Engineer: The starting nanobody is: QVQLQESGGGLVQAGGSLRLSCAASGTIDSIIASGWYRQAPGKEREFVATILDNGSTLYADSVKGRFTISRDNAKNTVYLQMNSLKPEDTAVYYCAVDILQGGIFRYWGQGTQVTVSS

Its target, an integrase catalytic domain-containing protein from Austropuccinia psidii MF-1, is: MIKIQEPSRPWEIVHMDWVTGLPPGVDRSYNSFLVVVDRFSKTPIFLPCHKDDTAMDTALLIWNRLVSWTGIFTNIISDRDPKFTSALWTNIN

A model of the two together, with the target as the first chain:
């Protein structure tokens, strides 16, 4: 288990998790949500996305929708495959 | 534009229950998430619960198993059922909706006071 340092500022350390699915009969341009939680304030942001998005697609989403106003994170915590998380980190930076 | 009207707050003894309501009107077709946040005196606002437009629910750890968020699409209303209330739950509760309209924007209701006495 890796011990994560507590953040000193909002949007320094974030948790990311994905929620997939659409309500029956709903026609949307998205089929999943990326849930980003600020570890400092516990505030969530919900980003519509696609379940098949690559690490590059996800990085662009994060840059366009989140980093543009939050600034760059120092750490991302996710339960997803470590290779995807590492690729995501590289593409954001 | 969206307008939010909260109701259901009040004074309740510890162990009691309250149900909060948040009715949305206006340009509601763009709402992708609806939720509740709370702010106690002298503290920062904190997340409580949300329901996504795909029906998925998310809860803060401090309220899991005690609070339930639900939605009535016919009434464009989101509910927060609060059970087993504790004095620590005392706060102003704010309804919030996230709207996808070029960007993602969070809009807030006026808040409703919940006071839990010991």
């Amino acid at each position: 288990m890796i011990k994560i340092q507590e953040p000193s500022r909002p949007w320094e350390i974030v948790h990311m998790d994905w929620v997939t699915g659409l309500p029956p009969g709903v026609d949307r341009s998205y089929n999943s949500f990326l849930v980003v939680v600020d570890r400092f304030s516990k505030t969530p942001i919900f980003l519509p996305c696609h379940k098949d998005d690559t690490a590059m697609d996800t990085a662009l989403l994060i840059w366009n929708r989140l980093v543009s106003w939050t600034g760059i994170f120092t750490n991302i915590i996710s339960d997803r495959d470590p290779k995807f998380t590492s690729a995501l980190w590289t593409n954001i930076n | 534009q969206v307008q939010l009207q909260e109701s259901g707050g009040g004074l309740v003894q510890a162990g009691g229950s309250l149900r909060l309501s948040c009715a949305a009107s206006g340009t509601i077709d763009s709402i992708i998430a609806s939720g509740w946040y709370r702010q106690a005196p002298g503290k920062e606002r904190e997340f409580v619960a949300t329901i996504l437009d795909n029906g998925s629910t998310l809860y803060a750890d401090s309220v899991k198993g005690r609070f339930t968020i639900s939605r009535d699409n016919a009434k464009n209303t989101v509910y927060l059922q609060m059970n087993s209330l504790k004095p620590e739950d005392t706060a102003v509760y704010y309804c919030a909706v996230d709207i996808l309209q070029g960007g993602i924007f969070r809009y807030w209701g006026q808040g409703t006071q919940v006071t839990v006495s010991s």

How does the design sit?

Analyst: Numbering each chain sequentially, the binder's I32, A33, T50, L52 and L58 cover a nonpolar target patch around F33 and F46. Framework residues Y37 and F47 rest on the target's P44, while CDR3 reaches its L47 and R65. All structures here are models, and computation, not measurement, decides whether a swap strengthens, weakens or maintains binding.

Engineer: Take D to S at position 53 in CDR2. The aspartate forms a salt bridge with target R28, hydrogen-bonds to Y30 and touches F33.

Analyst: This is predicted to be advantageous and becomes the baseline. The binder shifts, putting S53 against target P23 and CDR1 against G25 and V26, with a backbone hydrogen bond from binder D29 to G25. Some nonpolar contacts go, but a small, neutral residue seems to let the binder settle against this loop.

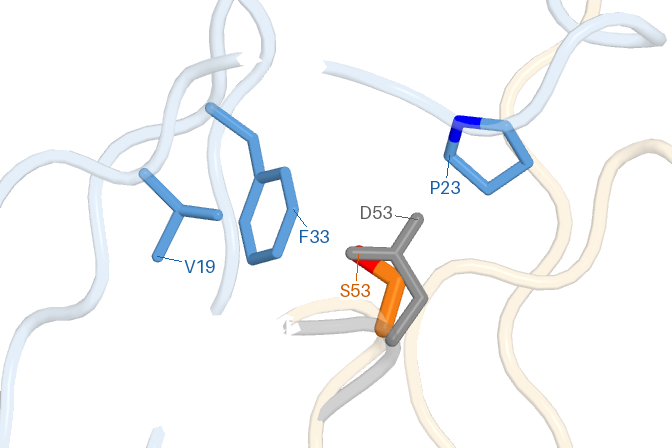
D to S at position 53 near target V19, P23 and F33, with the old side chain gray, the new one orange and the target blue. Each close-up shows one of several predicted models, with close polar atoms joined by dashes; only those that persist from model to model count as bonds in the text.

Engineer: What about S to A at position 53, L to S at 58, Y to F at 59 and R to N at 106? S53 touches target P23 and L58 touches P44; Y59 grazes K42, and R106 grazes P44 and F46.

Analyst: The set is predicted to be severely damaging, and no reliable pose emerges. Losing leucine's nonpolar bulk may matter, but the swaps cannot be separated.

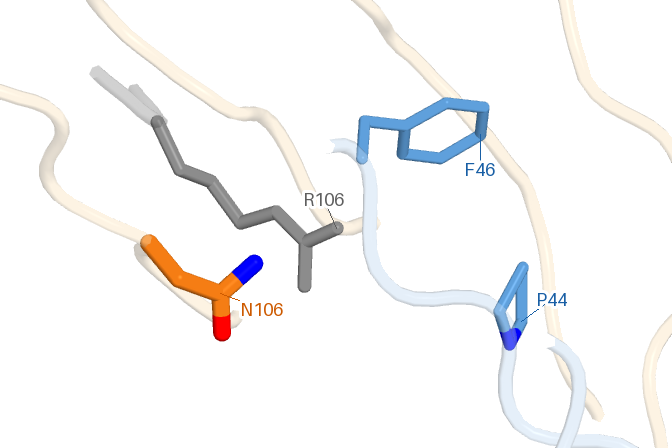
R to N at position 106, with target P44 and F46.

Engineer: Suppose we change D to Y at position 29, S to M at 30, I to W at 32 and I to M at 104. D29 and S30 hold the target's G25–V26 stretch, I32 meets P23 and F33, and I104 lies on F46 through P48.

Analyst: This mutant is predicted to be highly damaging, with no dependable placement. Three larger side chains may overcrowd CDR1.

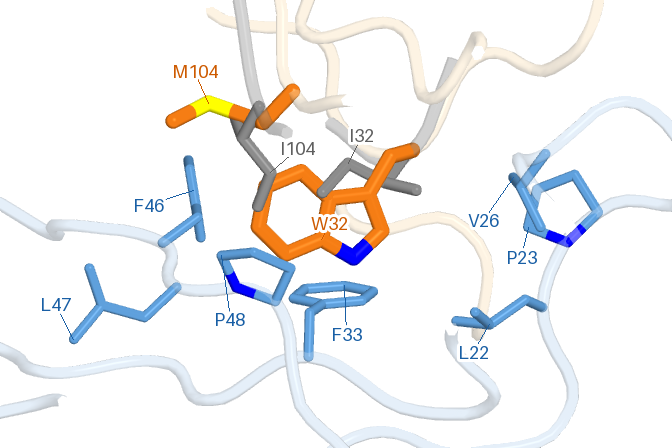
I to W at position 32 and I to M at 104, near target P23, F33, F46 and P48.

Engineer: In CDR3, the backbone of G102 hydrogen-bonds to target D27. How does G to V at position 102 fare?

Analyst: It is predicted to be very damaging. The backbone bonds to target R65 instead, and the binder slides toward its starting arrangement, losing CDR1's hold on G25 and V26. Valine's branching close to the backbone may restrict the loop's shape.

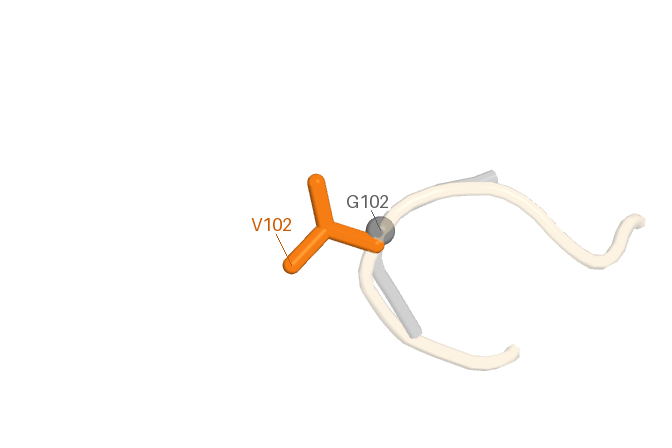
G to V at position 102, with no target residue near enough to draw.

Engineer: Consider L to I at positions 52 and 58, Q to R at 101 and I to L at 104. On the target, L52 touches F46, L58 touches P44, Q101 skims G25 and D27, and I104 covers F46 through P48.

Analyst: Together they are predicted to be advantageous, and all four join S53 in the baseline. I52 spans target F33, V35 and F46, I58 meets K42 and P44, and R101 hydrogen-bonds to G25's backbone, while L104 keeps only F46. Better-fitting aliphatic shapes may help, though no single swap can be credited.

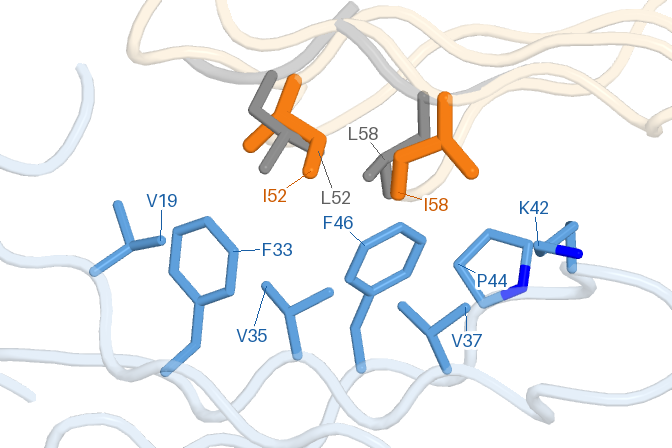
L to I at positions 52 and 58, with target F33, V35, K42, P44 and F46.

Engineer: S53 still rests on target P23. What does S to D at position 53 do now?

Analyst: The reversal is predicted to be strongly damaging. Aspartate touches P23 without regaining its salt bridge, and binder D29 loses its bond to target G25. An unpaired charge probably sits poorly against proline.

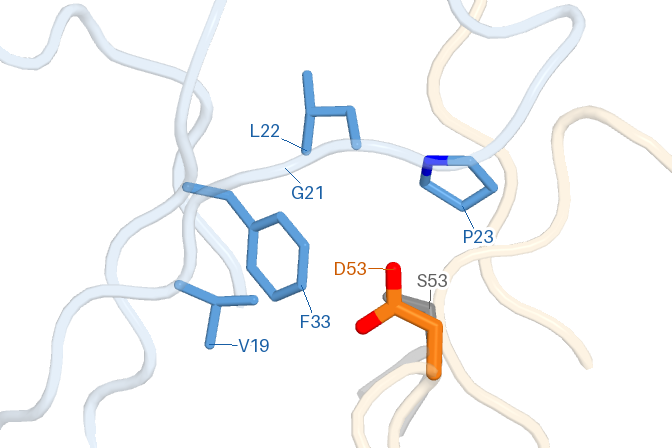
S to D at position 53, near target V19, P23 and F33.

Engineer: And D to W at position 98, where CDR3 leans on target F46?

Analyst: That is predicted to be tolerated, with no real gain, so the baseline stands. Tryptophan also touches F46, and binder L104 picks up target P48. Such different side chains faring alike suggests a permissive position.

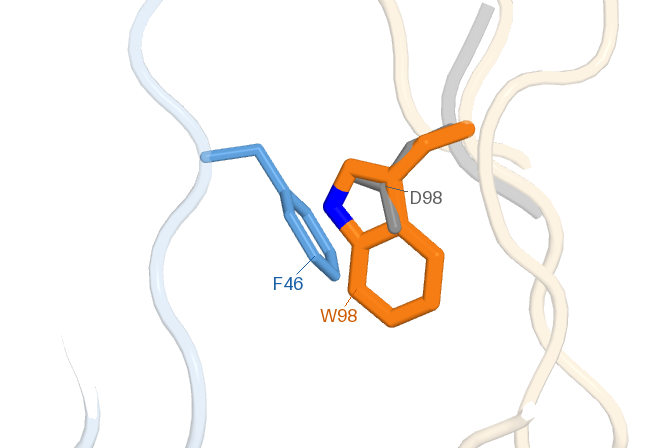
D to W at position 98, beside target F46.

Engineer: N54 in CDR2 contacts target V19. How about N to W at position 54?

Analyst: The swap is predicted to be damaging. Tryptophan keeps V19, and binder D61 and L104 add contacts with target K42 and P48. The contacts don't explain the setback, though the large ring may fit awkwardly.

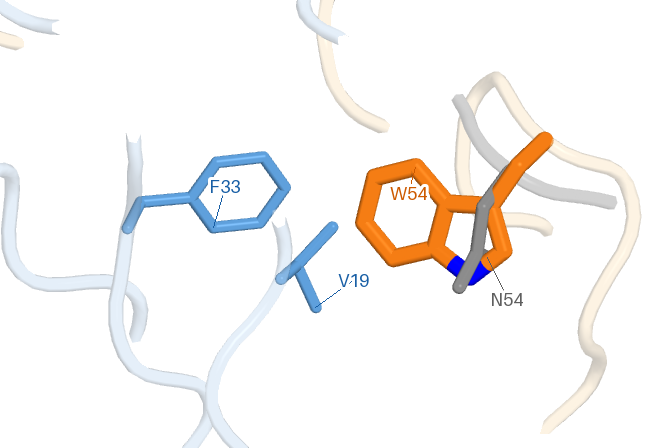
N to W at position 54, with target V19 and F33.

Engineer: G102 now only brushes target D27. What happens with G to R at position 102?

Analyst: It is predicted to be tolerated, leaving the baseline unchanged. Its backbone hydrogen-bonds to target Y30. Glycine therefore seems dispensable, and arginine may suit the loop better than valine, although their baselines differ.

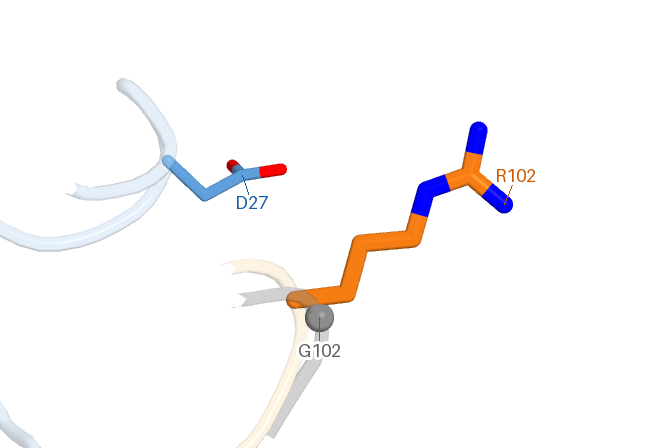
G to R at position 102, near target D27.

Engineer: Try S to H at position 30, I to V at 32, I to D at 58 and Y to D at 59. S30 touches target G25; I32 meets P23, F33 and F46; I58 lies on K42 and P44; and Y59 grazes K42.

Analyst: The combination is predicted to be badly damaging and yields no trustworthy pose. Trimming one nonpolar contact and putting charge into another could both contribute.

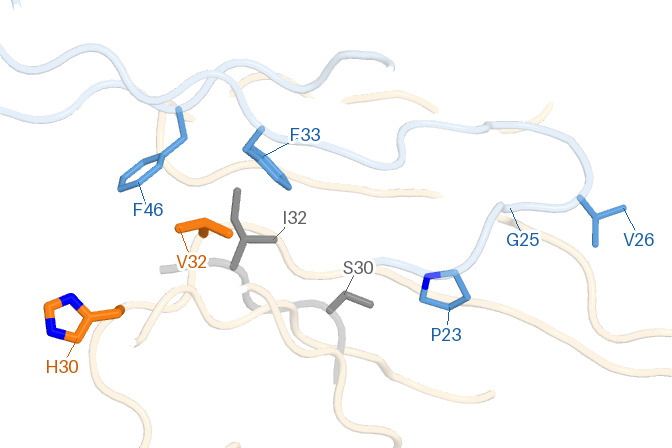
I to V at position 32 and S to H at 30, with target P23, G25, F33 and F46.

Engineer: What of I to F at position 32 alone, amid target P23, F33 and F46?

Analyst: This is predicted to be damaging. Phenylalanine reaches the same residues, while binder R101 loses its bond to target G25. The rigid ring may fit less comfortably than isoleucine.

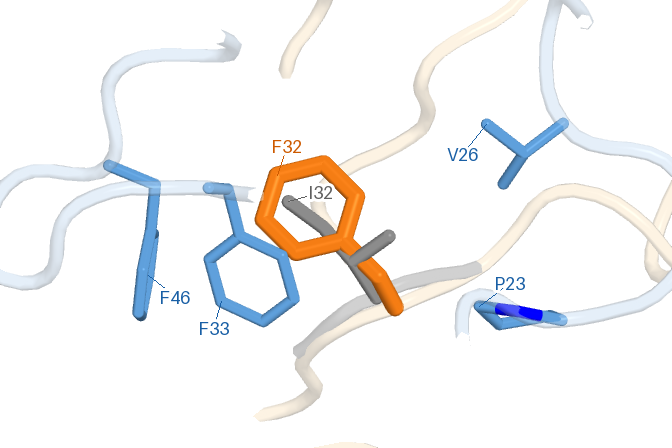
I to F at position 32, among target P23, F33 and F46.

Engineer: L100 in CDR3 nestles against target V26, Y30 and P48. What about L to M at position 100?

Analyst: Methionine is predicted to be tolerated, and the baseline keeps leucine. The flexible chain also reaches target L22 and F33 without a clear benefit, perhaps because leucine already fills the space adequately.

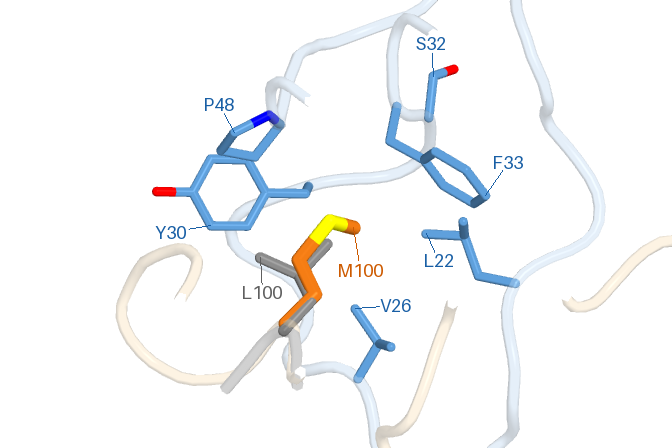
L to M at position 100, with target L22, V26, Y30, F33 and P48.

Engineer: I58 lies against target K42 and P44. How does I to E at position 58 do?

Analyst: It is predicted to be heavily damaging. The binder adopts another pose, with glutamate pairing with target R65 rather than K42. The original site probably needs nonpolar contact with the proline ring and lysine's hydrocarbon stem.

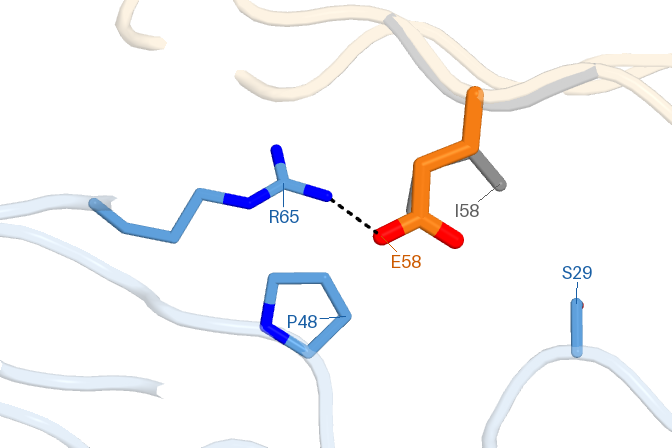
I to E at position 58, with target S29, P48 and R65.

Engineer: In CDR1, take D to L at position 29, S to H at 30, I to G at 32 and A to W at 33. D29 and S30 meet target G25, I32 touches P23, F33 and F46, and A33 touches F46.

Analyst: These swaps are predicted to be very damaging, leaving the pose unresolved. Glycine may leave a hollow while tryptophan crowds F46, but neither is isolated.

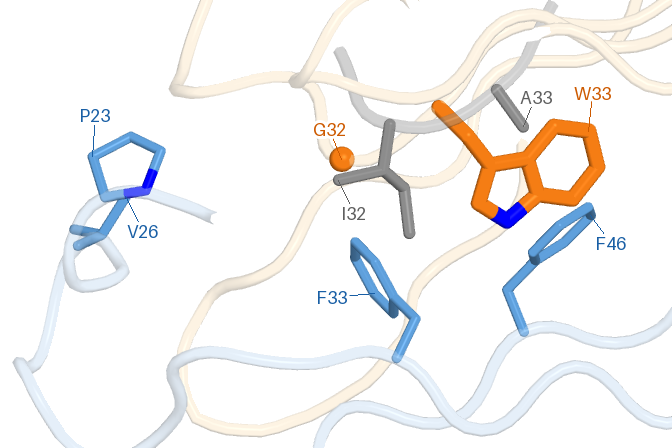
I to G at position 32 and A to W at 33, near target P23, F33 and F46.

Engineer: And I to T at position 32, D to Q at 98, G to A at 103 and L to N at 104? I32, D98 and L104 all touch target F46, and G103 skims Y30.

Analyst: The mutant is predicted to be severely damaging, with no convincing pose. Polar replacements for two aliphatic residues plausibly weaken the cover over F46.

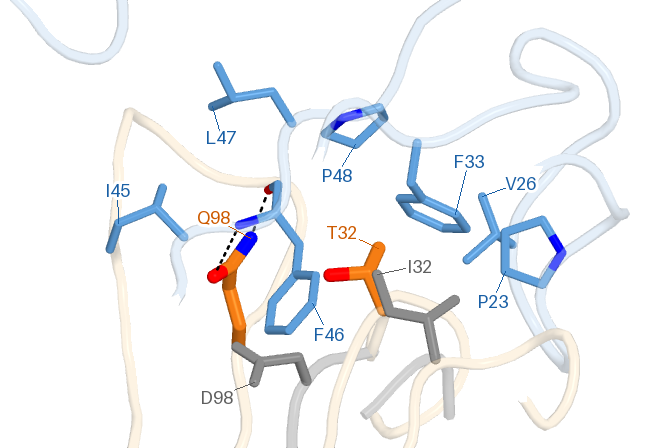
I to T at position 32 and D to Q at 98, near target P23, F33 and F46.

Engineer: What about L to I at position 100, against target V26, Y30 and P48?

Analyst: It is predicted to be tolerated, about level with the baseline, which stays. Isoleucine adds target F33, so this site seems to accept several nonpolar shapes. Binder R101 loses its bond to G25, suggesting that bond alone is not decisive.

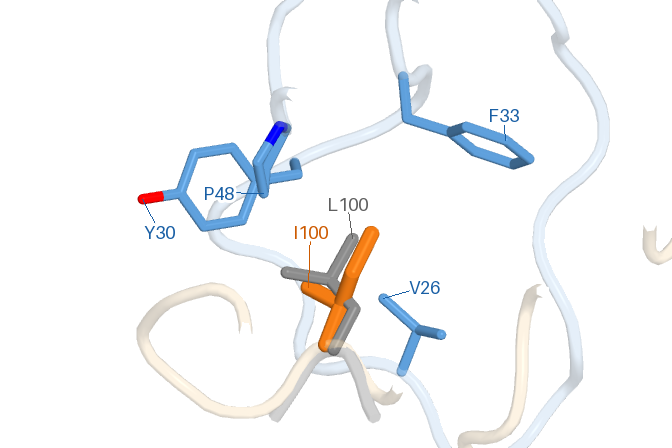
L to I at position 100, with target V26, Y30, F33 and P48.

Engineer: Which design is best overall?

Analyst: The one carrying I52, S53, I58, R101 and L104. It is predicted to be far better than the start, with moderate confidence in its interface. Its sequence is: QVQLQESGGGLVQAGGSLRLSCAASGTIDSIIASGWYRQAPGKEREFVATIISNGSTIYADSVKGRFTISRDNAKNTVYLQMNSLKPEDTAVYYCAVDILRGGLFRYWGQGTQVTVSS

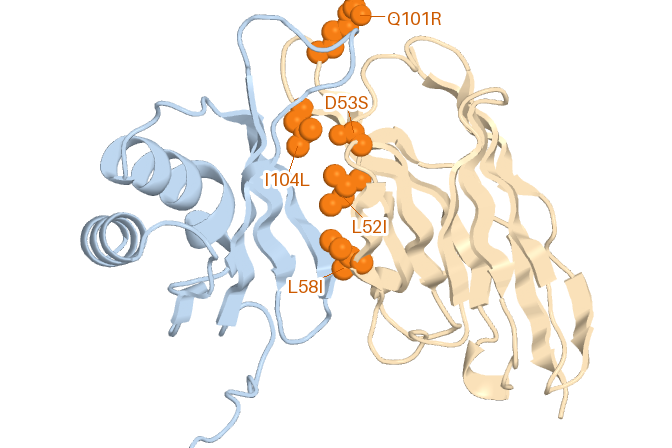
The final complex, with the target pale blue, the binder pale orange and the changed side chains as orange spheres.

Engineer: What does this target want from a binder?

Analyst: The predictions favor aliphatic cover over the target's F33, V35, P44 and F46, supplied by binder I32, I52, I58 and L104, with framework F47 alongside P44. They also favor small, neutral serine at binder position 53, and CDR1 close enough for D29 to bond to the target's G25 backbone. Binder position 100 accepts leucine, isoleucine or methionine, while 98 and 102 allow some variety.

They disfavor acidic residues at binder positions 53 and 58, aromatic bulk at 32 and 54, and valine at 102, at least in the baseline where it appears. Extensive changes to CDR1 also look risky, and extra contacts alone do not ensure stronger predicted binding.